Fitting a nanobody to Borreliaceae HPr

A surface that mixes oily and charged side chains poses a chemical problem: a binder must cover the hydrophobic groups without stranding charges away from water. This site on the phosphocarrier protein HPr from Borreliaceae was such a surface, with phenylalanine, leucine and valine lying among lysine, arginine and glutamate.

Target sequence: MVKKEATIKAINGLHVRPASTFVKRAKEYISDVSIEADGKSVSGKSLFRLQTLELSVGKKLLVCADGADEERAANELAELIESFKE

Starting nanobody: QVQLVESGGGLVQAGGSLRLSCAASGYTSSTYDMGWYRQAPGKERELVAGIITSDGATYYADSVKGRFTISRDNAKNTVYLQMNSLKPEDTAVYYCAAFSPYDDAFAYWGQGTQVTVSS

A model of the two together, with the target as the first chain:
Amino acid sequence: MVKKEATIKAINGLHVRPASTFVKRAKEYISDVSIEADGKSVSGKSLFRLQTLELSVGKKLLVCADGADEERAANELAELIESFKE
Amino acid sequence: QVQLVESGGGLVQAGGSLRLSCAASGYTSSTYDMGWYRQAPGKERELVAGIITSDGATYYADSVKGRFTISRDNAKNTVYLQMNSLKPEDTAVYYCAAFSPYDDAFAYWGQGTQVTVSS
């Protein structure tokens, strides 16, 4: 299992549109992907569950990946999260 | 094909109550996670309440906790949002969403129902 920290840069947070983009990318990895924030952990491959974290701009989270491609998954998904601007 | 139809919106005075309904067709609501979203003018659509199909667990945004209750009637293939103690800031178009167990990145949306809370 690999954990990588990311910070929300999107002004409107990880709302429905960027959340959908994240989930689509996360499903391309073999690893199980989860997001940890505020003492909660949810699947990073579930659009609904991801949104229950209420990830606003400036919030820190951990991208957790466990599987054959865990290091690539955690790194690339953390970069993706920080790439959202709106 | 999957369709969601919201109803129950309207104009209500602050402190009042409304019950929204989301009737589903083209699938059974018992297999999809369900959510209620709202969008006020000039704002992004936000999750208000949700229900997890597998165990019935519920989620509420902090702004509505204690005032709103989501529930599901599987026999009627319908999800409800009971909204009590309504405030002007609850004014928005409310949307029902269904999250496919076959493609978790995708949601089906209803057309929305307007809720207007006057002071």

Residues are numbered sequentially along each chain, not by an antibody scheme. Nothing was measured in a laboratory; every structure and outcome came from computation. Each variant was built on and compared with the best design so far, called the reference.

The first variant swapped Y to H at position 59, in CDR2, and predicted affinity was essentially unchanged. Like tyrosine, histidine lay against the target's T52 and E54 and hydrogen-bonded to E54, so the smaller ring apparently did the same job. The reference stayed.

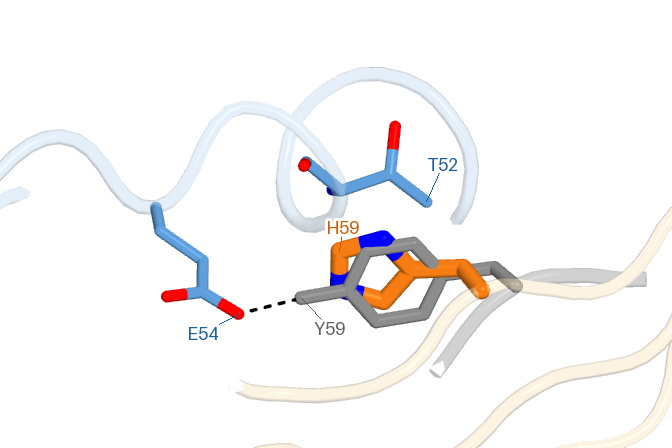
Y to H at position 59 beside the target's T52 and E54, with the old side chain gray, the new one orange and target residues blue. Dashes in these pictures mark polar contacts in a single prediction; a bond that most other predictions lack is treated as absent in the text.

Swapping G to S at position 50, also in CDR2, was predicted to impair binding severely. The glycine had only grazed the target's F48, and with serine the binder could not be placed reliably. Even a small side chain may have been too much there, and glycine was kept.

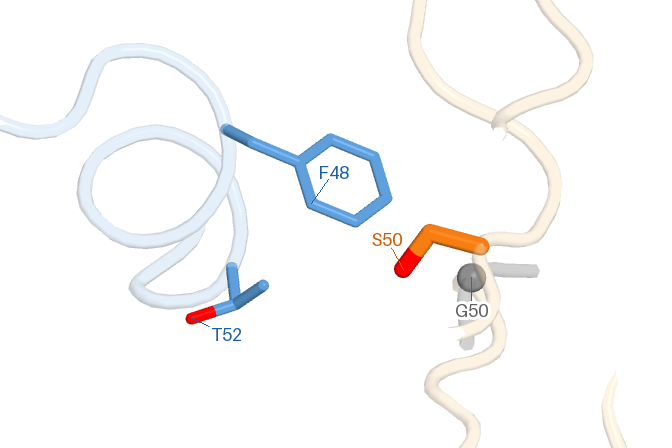
G to S at position 50, with the target's F48 and T52.

The next variant combined I to V at position 52, Y to D at 59 and F to Y at 99, and it underperformed in silico. The binder's I52 had rested against the target's F48 and R49, and its F99, in CDR3, against the target's L47 and F48. No trustworthy complex emerged. Poorer hydrophobic cover or an acid facing the target's E54 could have been responsible, and all three swaps were dropped.

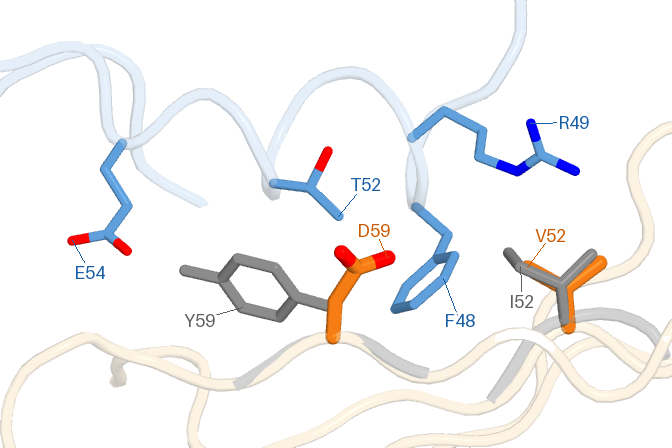
Y to D at position 59 and I to V at 52, laid onto the reference pose, with the target's F48, R49, T52 and E54.

With Y to W at position 59, the modelled interaction got stronger. Tryptophan still lay against the target's T52 and E54, but hydrogen-bonded to the T52 backbone instead of to E54. A broader ring with a differently placed donor probably fitted this spot better. This variant became the reference.

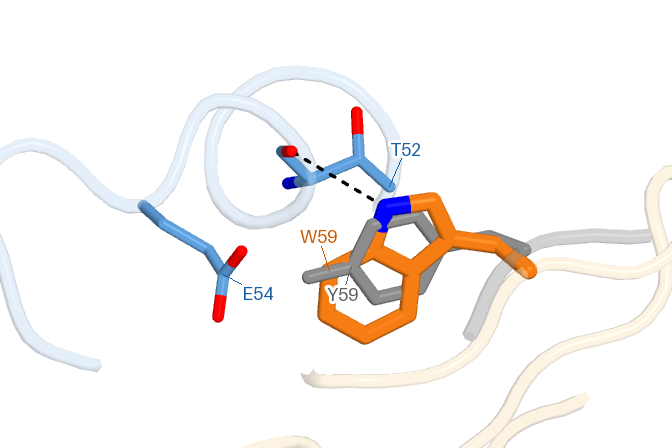
Y to W at position 59, with the target's T52 and E54.

Predicted affinity fell sharply for M to N at position 34, S to W at 54 and D to I at 104. The binder's M34 and S54 had been marginal contacts, but its D104 had formed a salt bridge with the target's K27, touched S46 and bonded backbone to backbone with L47. Losing that acid was a plausible cause, though the variant had no dependable pose to show it. The set was discarded.

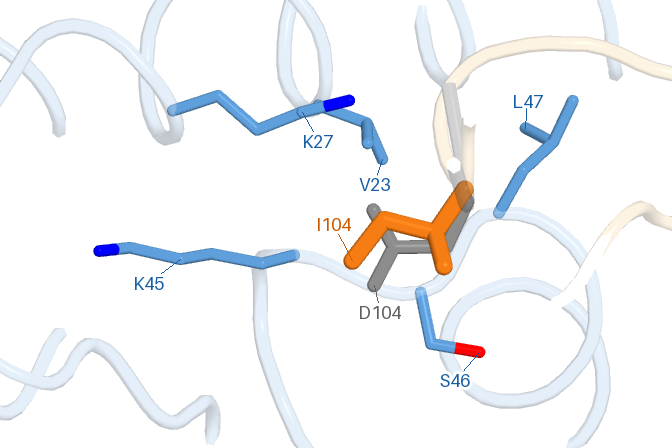
D to I at position 104, with the target's V23, K27, K45, S46 and L47.

Two CDR3 swaps, D to E at position 104 and A to S at 105, were together predicted to improve binding. Glutamate gave up the bridge to the target's K27 but added a hydrogen bond to S46 and preserved the backbone bond with L47. Serine touched the target's V23, where alanine had touched both V23 and K27. The longer acid's reach may have helped, but neither swap was isolated, and both were carried forward.

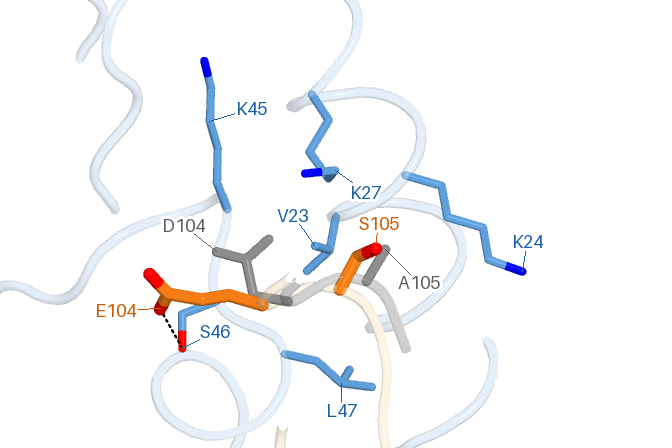
D to E at position 104 and A to S at 105, with the target's V23, K24, K27, K45, S46 and L47.

A variant with S to L at position 29, S to N at 100 and F to Y at 106 performed about as well as the reference in silico. None of these positions contacted the target consistently, before or after, and the swaps were not kept.

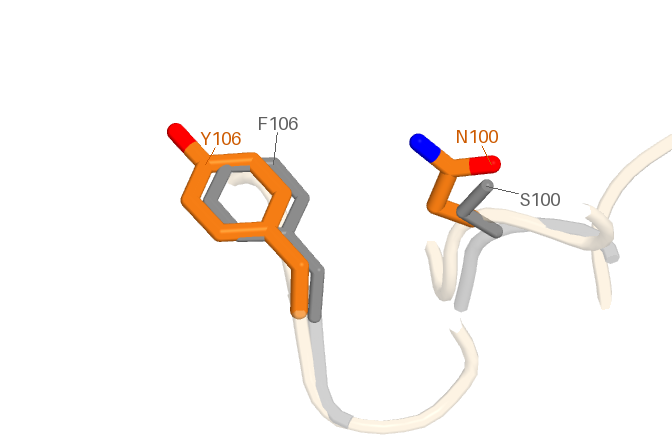
F to Y at position 106 and S to N at 100, with no target residue near enough to draw.

On its own, F to Y at position 106 left predicted affinity level. Neither ring made lasting contact with the target, so the added hydroxyl presumably had nothing to engage. The reference was unchanged.

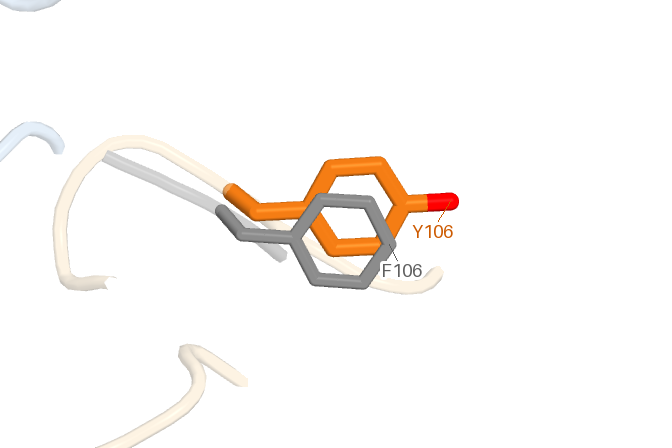
F to Y at position 106, with no target residue close by.

The modelled interaction became far weaker with S to K at position 105. Serine had sat against the target's V23, whereas lysine found no stable partner. The binder's F106 moved against the target's V23 and L47, while its E104 lost its hold on the target's S46 and L47. A long, positive side chain near the target's K27 probably displaced the loop, so serine stayed.

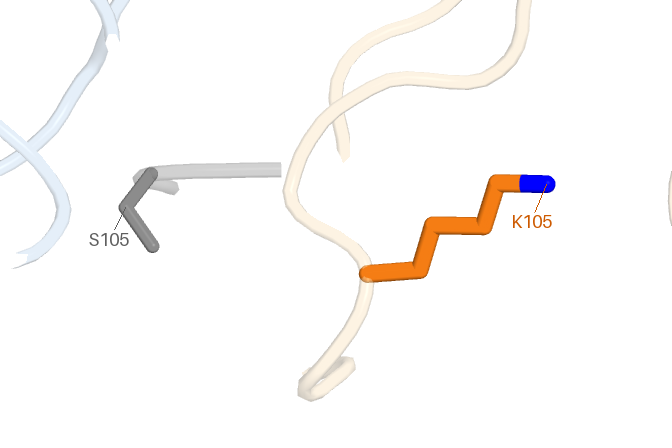
S to K at position 105, with the old binder laid onto the new pose and no target residue near enough to draw.

Combining S to L at position 29, D to L at 33 and F to Y at 106 raised predicted affinity. Only position 33, in CDR1, touched the target: leucine kept aspartate's contact with F48 but gave up its salt bridge to R49. The target's R49 instead paired with the binder's E104 and gained a backbone hydrogen bond with I52, while the binder's S105 bonded to the target's K27. Since the other two swaps had appeared in neutral variants, leucine at 33 was the likeliest cause. All three entered the reference.

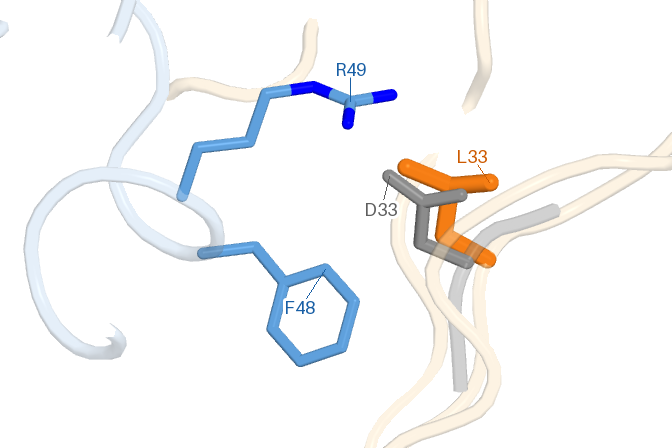
D to L at position 33, with the target's F48 and R49.

M to S at position 34, W to Q at 59 and F to I at 99 together underperformed badly in silico. They removed the ring lying on the target's T52 and E54 and the ring covering its L47 and F48. Those losses may have mattered most, but no reliable complex was obtained to apportion blame. None was retained.

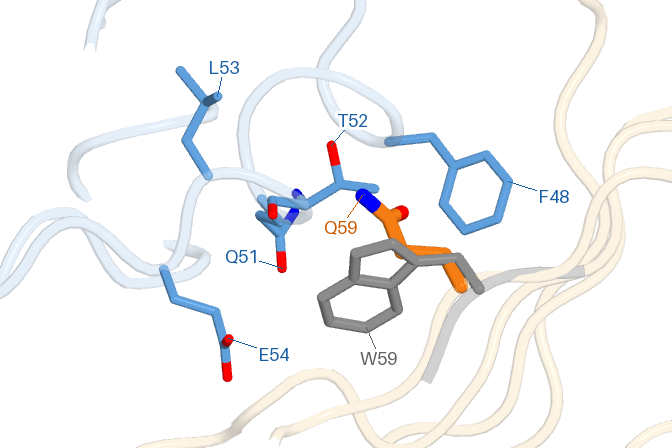
W to Q at position 59, laid onto the reference pose, with the target's F48, Q51, T52, L53 and E54.

Predicted affinity fell with T to V at position 53, W to Y at 59 and S to A at 105. Position 53 stayed out of contact. Tyrosine traded the bond to the target's T52 backbone for one to E54, and alanine lost the hydrogen bond to the target's K27 while gaining a backbone bond with K45. The binder's I52 also left the target's F48. The result fitted the earlier preference for tryptophan without isolating it, and the reference stood.

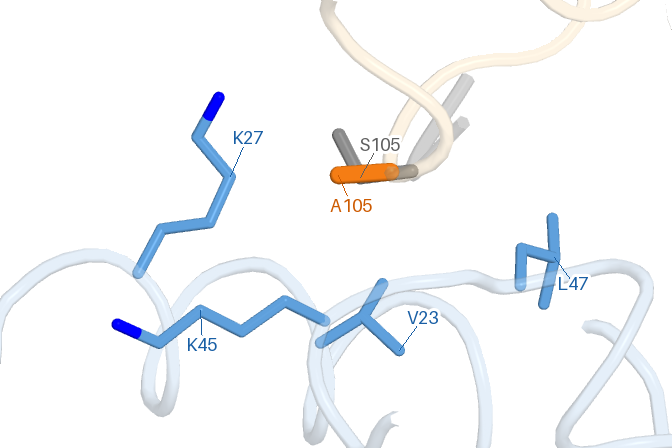
S to A at position 105, with the target's V23, K27, K45 and L47.

Pairing I to W at position 51 with E to D at 104 was predicted to impair binding greatly. Either residue at 51 only brushed the target's F48. Aspartate kept the contacts with the target's S46 and L47 but lost the bridge to R49, and the binder's S105 lost its bond to the target's K27. The shorter acid or the bulky tryptophan could have been at fault, and both were rejected.

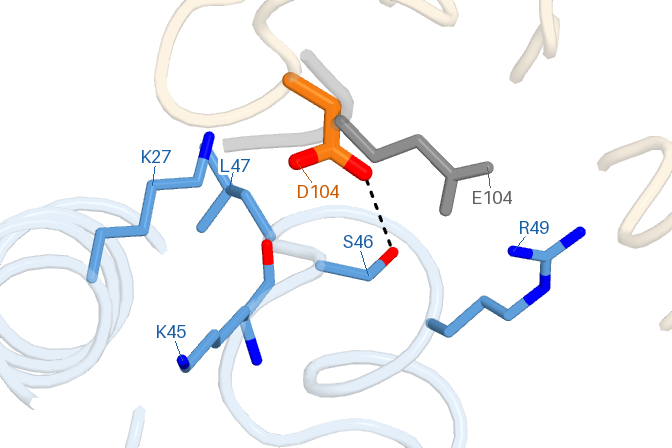
E to D at position 104, with the target's K27, K45, S46, L47 and R49.

M to Y at position 34, in CDR1, outperformed the reference in silico and was adopted. Both side chains had only glancing contact with the target's F48, so the contacts did not explain the gain.

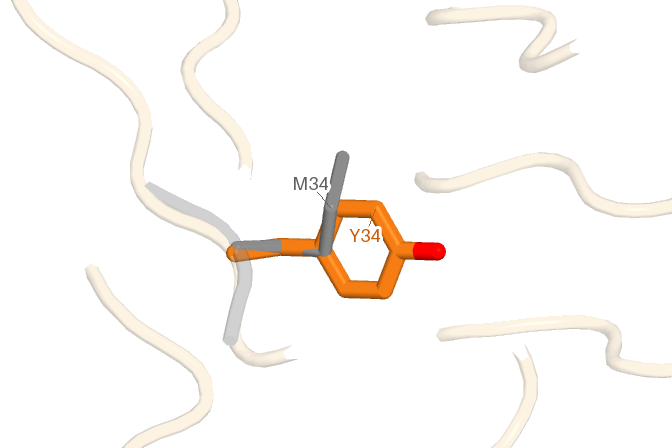
M to Y at position 34, with no target residue near enough to draw.

Swapping L to D at position 33 made the modelled interaction much weaker. Aspartate recovered its salt bridge with the target's R49, but the binder's E104 lost its own, and the binder's I52 lost both its contact with the target's F48 and its backbone bond with R49. This single swap showed leucine was favored, probably because it suited the aromatic neighbor and left the arginine free for other partners. Leucine stayed.

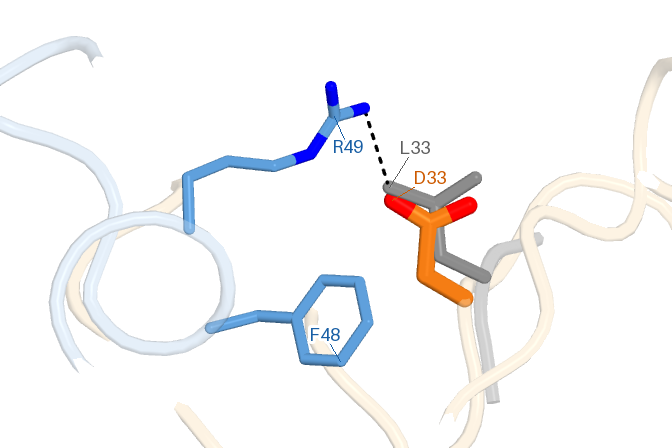
L to D at position 33, with the target's F48 and R49.

With D to I at position 103 and S to Q at 105, predicted affinity dropped steeply. Both original residues had engaged the target's K27, aspartate by a salt bridge and serine by a hydrogen bond. The variant could not be placed with confidence, perhaps because it disturbed both partners of that lysine, and it was set aside.

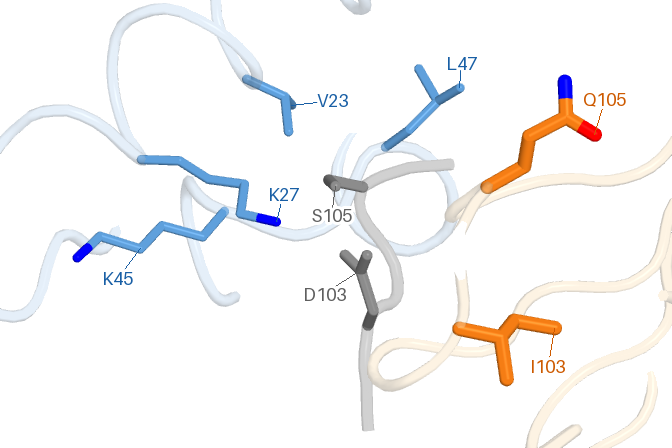
S to Q at position 105 and D to I at 103, laid onto the reference pose, with the target's V23, K27, K45 and L47.

The best design overall was therefore the reference that gained Y34, and its predicted binding was far stronger than that of the start. It carried L29, L33, Y34, W59, E104, S105 and Y106.

Final nanobody: QVQLVESGGGLVQAGGSLRLSCAASGYTLSTYLYGWYRQAPGKERELVAGIITSDGATWYADSVKGRFTISRDNAKNTVYLQMNSLKPEDTAVYYCAAFSPYDESYAYWGQGTQVTVSS

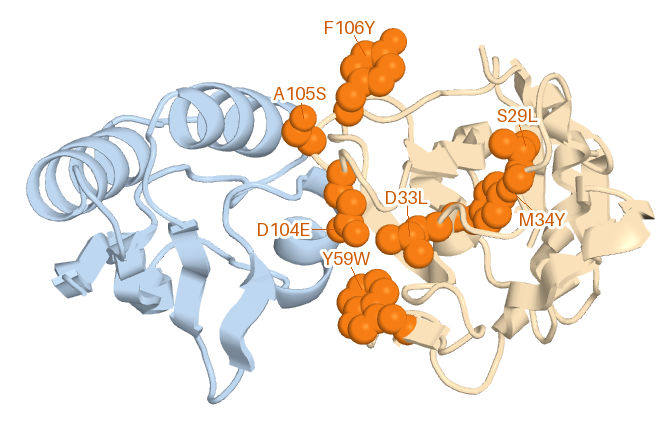
The final complex, with the target pale blue, the binder pale orange and side chains that differ from the start as orange spheres.

For this target, the predictions favored hydrophobic cover around its F48, supplied by the binder's L33, L47, I52 and F99, with glycine kept at binder position 50. They favored tryptophan at position 59, against the target's T52 and E54, and tyrosine at 34 for reasons that remained unclear. In CDR3, the preferred design offered acids and a small polar group: D103 and S105 for the target's K27, and E104 for its S46, R49 and L47 backbone, although these were mostly tested in combination. The clearest things to avoid were serine at binder position 50, lysine at 105 and aspartate at 33, where a salt bridge appeared to cost more than it returned.